Minibinder variants against YqeC

The target was the selenium-dependent hydroxylase accessory protein YqeC from Dielma fastidiosa.

Target sequence: MIKRQCICVIGAGGKTSLIRLLMDKYKDRKVIVSTTVHMERPACMLVEKEDVNQVQKALMHENVIACVHDSRRGVTGFTKECLRQLYPLCDLMLIEADGNHNHPFKVDRDHEPSLVDFMTLGIAVLSMSAYGQSFAEAAYPAAFSAEYCQCEINDPIDEAAFIKAAKQLISRFNKTASCLLLTHCSKQTAAAARAIRRALDVEVIIWWEGEKEYEENSLCL

Starting binder: MKKKSNWFEFKDKVKTDEGEKELIILFDINNDRLIVEVDGEENDIELDDEEIEKVKEIVELLFLR

Predicted starting complex, target first:
Amino acid sequence: MIKRQCICVIGAGGKTSLIRLLMDKYKDRKVIVSTTVHMERPACMLVEKEDVNQVQKALMHENVIACVHDSRRGVTGFTKECLRQLYPLCDLMLIEADGNHNHPFKVDRDHEPSLVDFMTLGIAVLSMSAYGQSFAEAAYPAAFSAEYCQCEINDPIDEAAFIKAAKQLISRFNKTASCLLLTHCSKQTAAAARAIRRALDVEVIIWWEGEKEYEENSLCL
Amino acid sequence: MKKKSNWFEFKDKVKTDEGEKELIILFDINNDRLIVEVDGEENDIELDDEEIEKVKEIVELLFLR
């Protein structure tokens, strides 16, 4: 990694999983994890005092740390001003910037997301596990998301709904570089995921978990 | 051989002597390896050294910056 990044992650159905994946991938770099909302407790060293010197000392001994306040149901983040002061200390800052209450689909309300103004990349996340489920079952908030998508609460979440939600989430990043991540794609939803990608002007990454054959001509980075 | 991993699929375009072609790139984020599909088909097409470097730059731009 040759350039410092601050990534804000919003949306539903894989934000925490993405953050965990990036923490592991970049574990040989200096990584600060935080949130502007409430998130699950990260599996790394927590620094709970908003003190630049304590964070700097922690980074001398740990590559990956979370700058958060412990709470009964997870963690809350440091202030945005403190995170700005911490950003020069790390190679990568990862921020969970809205909540989804463990639902695979959402549309943000007017007060969401809560971004930092020094972010360099926005990632909006939506889970293909929501495809074909009703808004009542899979969306947060269910009634608001259905109404935004011009659907009834018991309608299935289809390609049009994904496209509307994706556009809304991406718009929240304004002029900052951004992409959509479609998580939990399966053989049954692959065609829909690719159709959603074709309909959007932003970069769309489809996340597959599973087995693929390596060929002799595969590239190693 | 098959390996279990986390794969990020994205697409890009490349110019060839026969025109612009669409690449589907599957990046194995756990092992830093790529599989490339041309025009949406899983065909083995040899990339020259310049094309390989362009693919690596795309992966670095998206994931390593």

All structures and binding outcomes here were computed, not measured by experiment.

1. The first variant made N30D and L64A in the starting binder, where N30 grazed target L21 and L64 rested on target Y26. Predicted binding hardly changed, so the start remained the running best. D30 had no steady contact, while A64 touched target M1 and Y26, suggesting that leucine's bulk was dispensable.

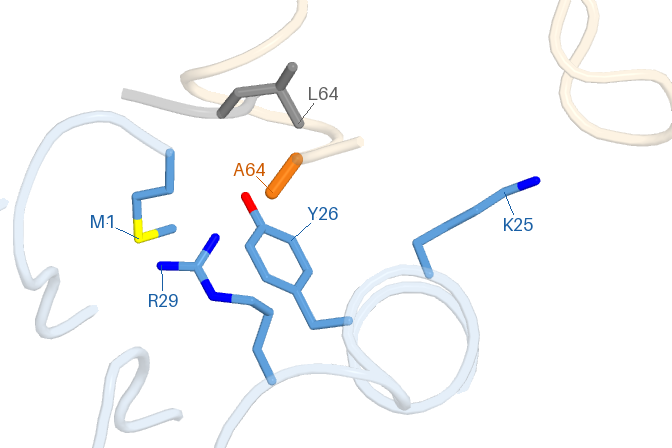
L64A near target M1, K25, Y26 and R29, with the old side chain gray, the new one orange and target residues blue. Each close-up shows one of several predicted models, with close polar atoms joined by dashes; the description keeps to bonds found in a majority of the models.

2. E9M and R65N came next. Binder E9, on the first strand, formed salt bridges with target R194 and R197 and hydrogen bonds with target I206 and W208; R65 touched target Q5. Predicted affinity fell sharply, and both mutations were dropped. No reliable pose emerged, plausibly because methionine could not pair with the arginines' charge.

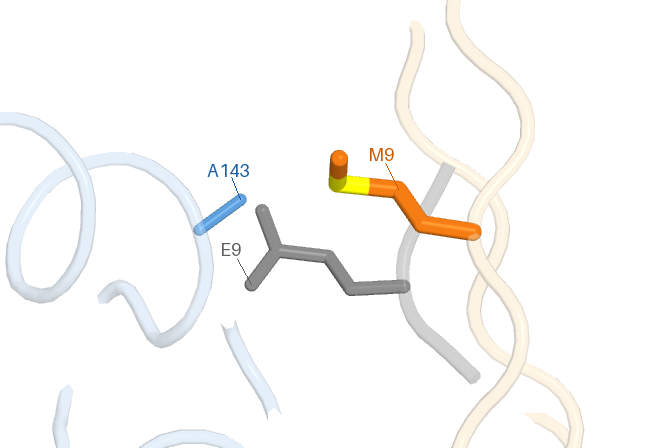
E9M near target A143, with the old binder overlaid on the new pose.

3. F27D and D32W altered the second and third strands. F27 had touched target L221, while D32 had bonded to that residue's backbone and paired with target K25. Modelled binding deteriorated severely, and neither was kept. The binder could not be placed confidently; losing either the hydrophobic contact or the salt bridge could have been responsible.

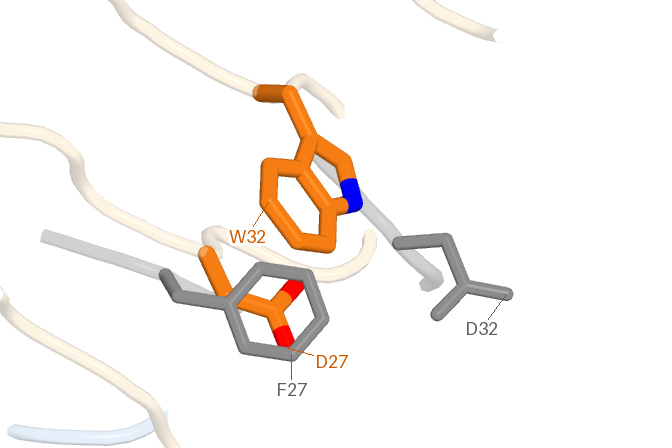
D32W and F27D, with the old binder overlaid on the new pose.

4. F8Y and E9P replaced a ring lying against target L21, L181, I205 and W207, and the glutamate bridging the target arginines. Predicted engagement waned greatly, leaving the running best unchanged. The pose was uncertain. Proline lacks both the charge and the backbone NH used in strand pairing, and tyrosine's hydroxyl may have suited the hydrophobic patch poorly.

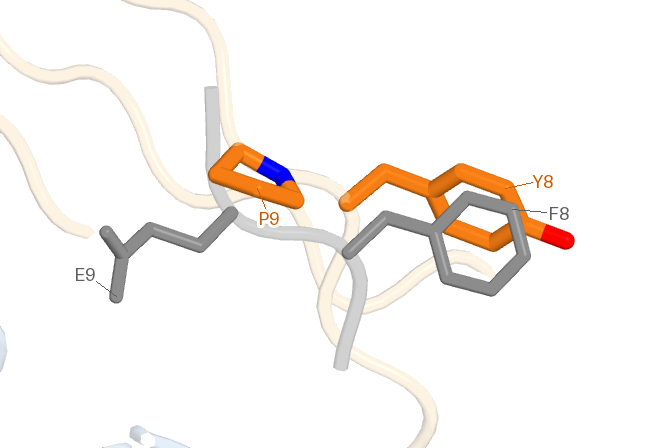
E9P and F8Y, with the old binder overlaid on the new pose.

5. Next came F27Y and E60K. F27 lay against target L221, while E60, on the helix, had no steady contact. The pair helped predicted binding and entered the running best. Y27 kept its contact and hydrogen-bonded to target K25, and K60 reached target L221. Either the added hydroxyl or lysine's long aliphatic stem could explain the gain.

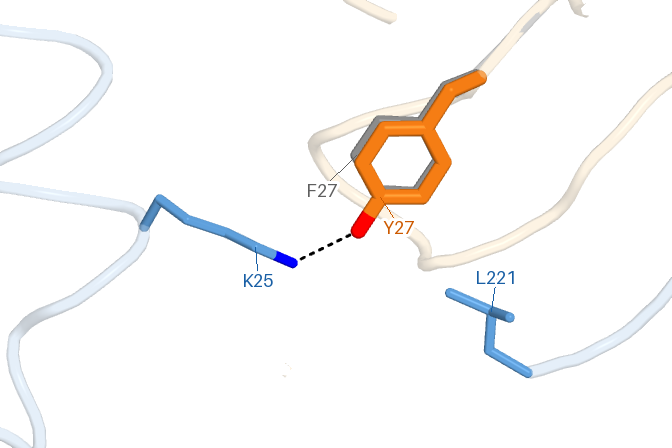
F27Y with target K25 and L221.

6. R33I changed a third-strand residue that touched target Y214 and hydrogen-bonded to target S218; K54V changed a helix residue with no steady contact. With both introduced, predicted affinity rose, and they were carried forward. I33 lay against target Y214 and C220, V54 stayed off the interface, and binder L62 and F63 gained hydrophobic contacts. Isoleucine's preference for strands may have helped, though neither mutation was tested alone.

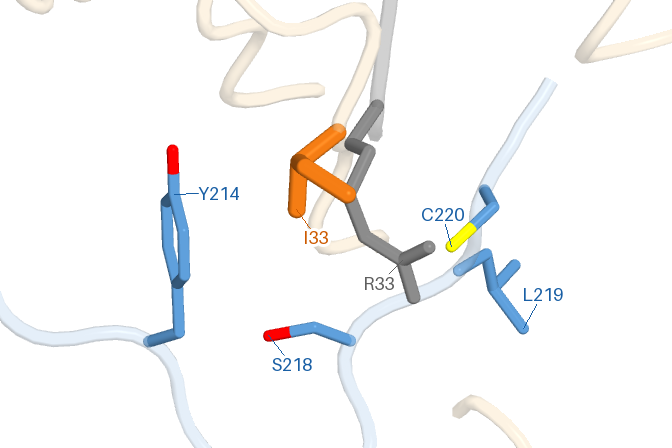
R33I with target Y214, S218, L219 and C220.

7. K11I and F63N replaced a first-strand lysine touching target R197 and a loop ring nestled among target L18, L22, I123 and I205. Computed binding deteriorated sharply, and both were discarded. I11 kept its contact, but N63 only brushed target M1 and Y26. Vacating the hydrophobic pocket was the likelier cause.

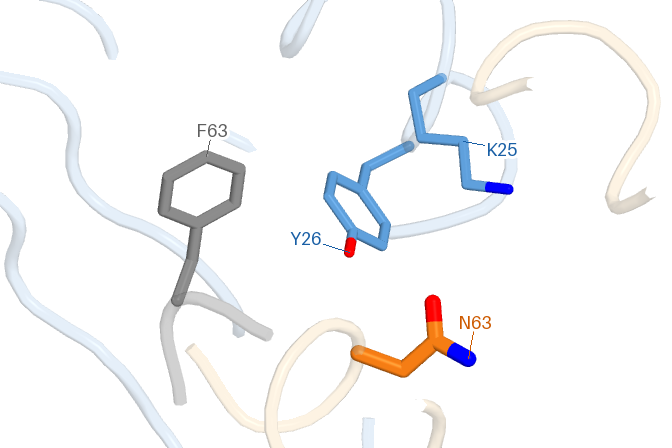
F63N near target K25 and Y26, with the old binder overlaid on the new pose.

8. E9K and L61F changed the partner of target R194 and R197 and a helix residue without steady contacts. Predicted engagement waned steeply, and the running best stood. No dependable pose was found. A lysine facing two arginines would probably have been repelled.

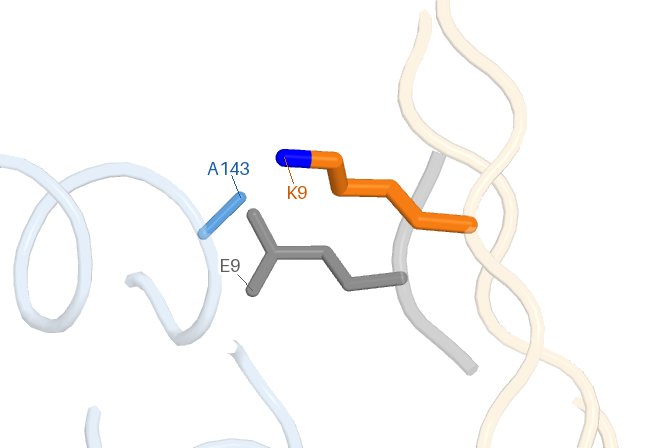
E9K near target A143, with the old binder overlaid on the new pose.

9. E9N changed the same glutamate, alongside K56R at a helix lysine that touched target L221 and bonded to the backbone of target C220. The pair badly hurt predicted binding and was dropped. Placement was again unreliable. Since arginine preserved the charge at 56, the shorter, neutral N9 was the stronger suspect.

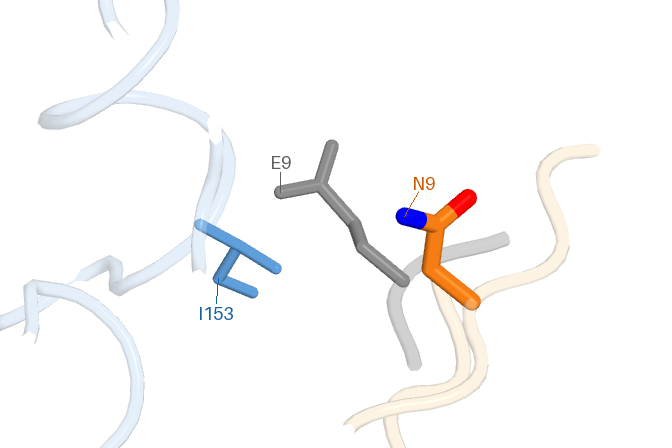
E9N near target I153, with the old binder overlaid on the new pose.

10. V14I and L34M altered two strands. V14 had no steady contact, while L34 paired backbones with target L219 and touched both it and target L221. With these mutations, predicted affinity rose, giving a new running best. I14 stayed off the interface, M34 kept the same partners, and binder F10 reached target I205. Flexible methionine may have fitted better, but the contacts offered no clear explanation.

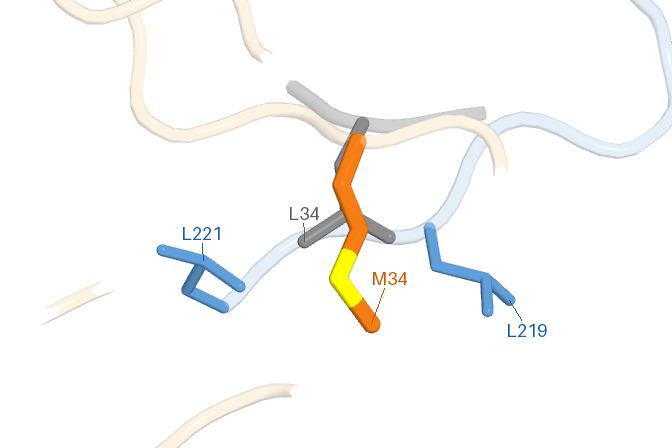
L34M with target L219 and L221.

11. K11D and K56Q replaced the lysine beside target R197 and the one against target C220 and L221. Modelled binding deteriorated greatly, so neither was retained. D11 formed a salt bridge with target R197 but sat near target E203, while Q56 kept the old contacts. Binder E42 also approached target E215, so repulsion between acids may have outweighed the new bridge.

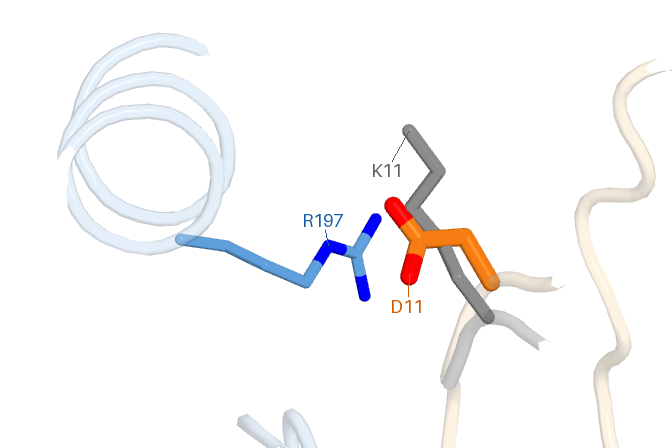
K11D with target R197.

12. Y27I and L64H changed the ring on target L221 and a loop leucine touching target I2 and Y26. Predicted engagement waned markedly, and the pair was set aside. I27 only grazed its partner, and H64 had no steady contact. Because alanine had been tolerated at 64, losing the ring's reach seemed the likelier cause.

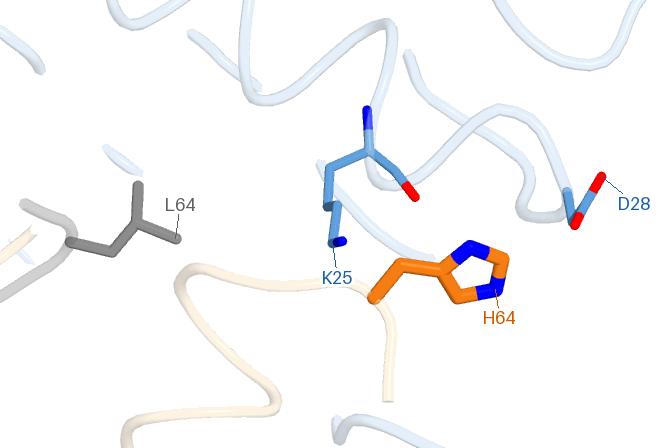
L64H near target K25 and D28, with the old binder overlaid on the new pose.

13. F63I and R65K altered the binder's tail, where F63 filled the pocket around target L22 and I123, and R65 paired with target E203. They hurt predicted binding severely and were dropped. I63 made only a backbone hydrogen bond to target Y26, and K65 traded the salt bridge for contact with target L121. Hydrophobicity alone apparently could not hold the pocket, though the lost bridge may also have mattered.

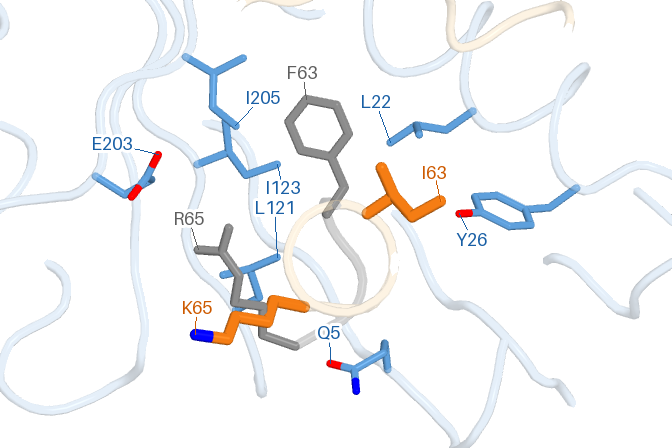
F63I and R65K with target Q5, L22, Y26, L121, I123, E203 and I205.

14. K2L and D32N replaced residues salt-bridged to target E211 and K25, respectively. With both introduced, predicted affinity fell, and the running best stood. L2 had no steady contact, while N32 kept its hold on target L221 but lost the bridge. One or both charge pairs probably contributed to the interface.

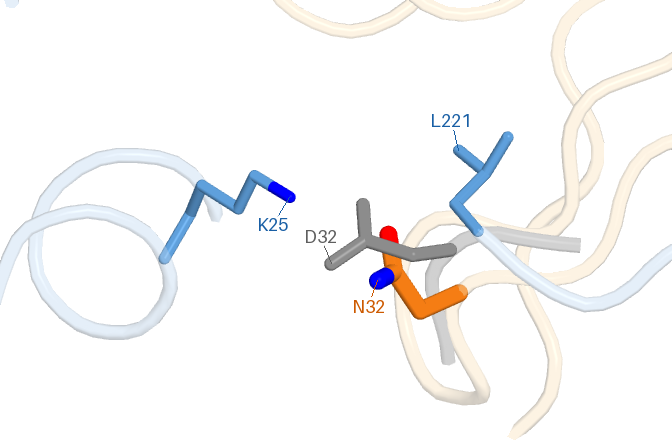
D32N with target K25 and L221.

15. N6E and D28N changed a loop residue contacting target L21 and W207 and a second-strand residue hydrogen-bonded to target Y214. Computed binding deteriorated sharply, and neither was kept. E6 preserved the old contacts, whereas N28 had no steady partner. Asparagine may have been a poorer acceptor for the tyrosine hydroxyl, although a cost from the new charge at 6 could not be excluded.

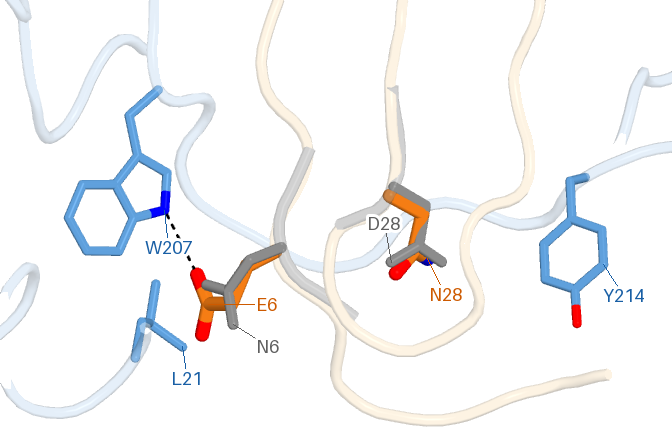
N6E and D28N with target L21, W207 and Y214.

16. I29F and K56E replaced a loop residue against target L21 and K25 and the lysine contacting target C220 and L221. Predicted engagement waned, and both were discarded. F29 additionally reached target L22, but E56 lost the bond to the target C220 backbone. Glutamate's inability to donate that bond may have mattered, as may the bulk of F29.

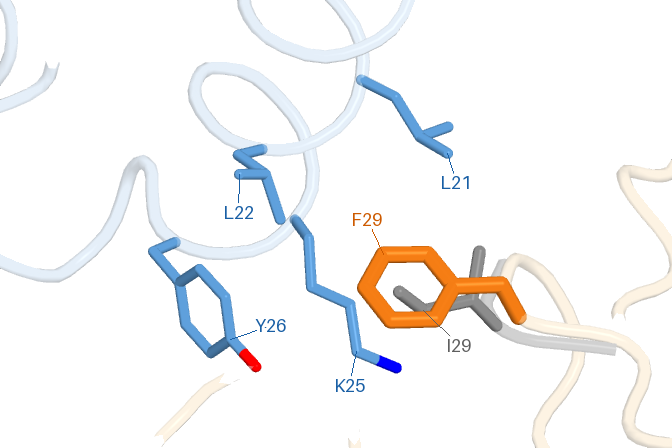
I29F with target L21, L22, K25 and Y26.

The best design overall was variant 10, carrying V14I, F27Y, R33I, L34M, K54V and E60K. Its predicted binding was far better than the start's, and its interface was modelled with confidence.

Final binder: MKKKSNWFEFKDKIKTDEGEKELIILYDINNDIMIVEVDGEENDIELDDEEIEVVKEIVKLLFLR

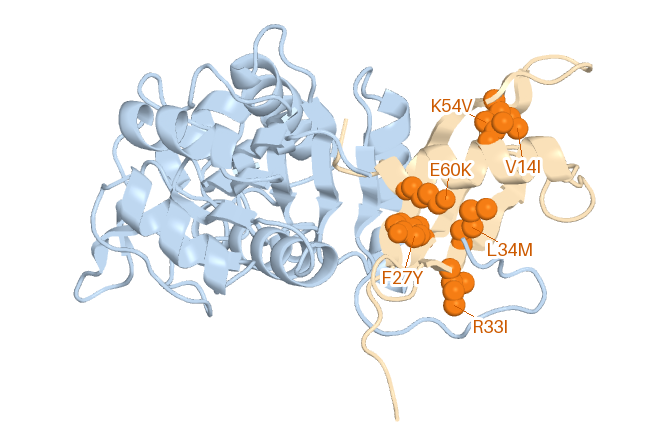
The final complex, with the target pale blue, the binder pale orange and side chains that differ from the start as orange spheres.

The predictions favored a binder that paired backbones with two target segments: binder W7 and E9 with target W208 and I206, and binder D32 and M34 with target L221 and L219. Mutations came in pairs, so individual preferences remained inferences. The best supported were glutamate at 9, facing target R194 and R197, and phenylalanine at 63, among target L18, L22, I123 and I205.

The models also favored phenylalanine at 8, an aromatic ring at 27 against target L221, aspartates at 28 and 32 for target Y214 and K25, hydrophobic residues at 33 and 34, and lysines at 56 and 60 beside the target's tail. They argued against neutralizing or reversing the binder's interface acids, removing the rings at 27 and 63, and adding negative charge near target E203.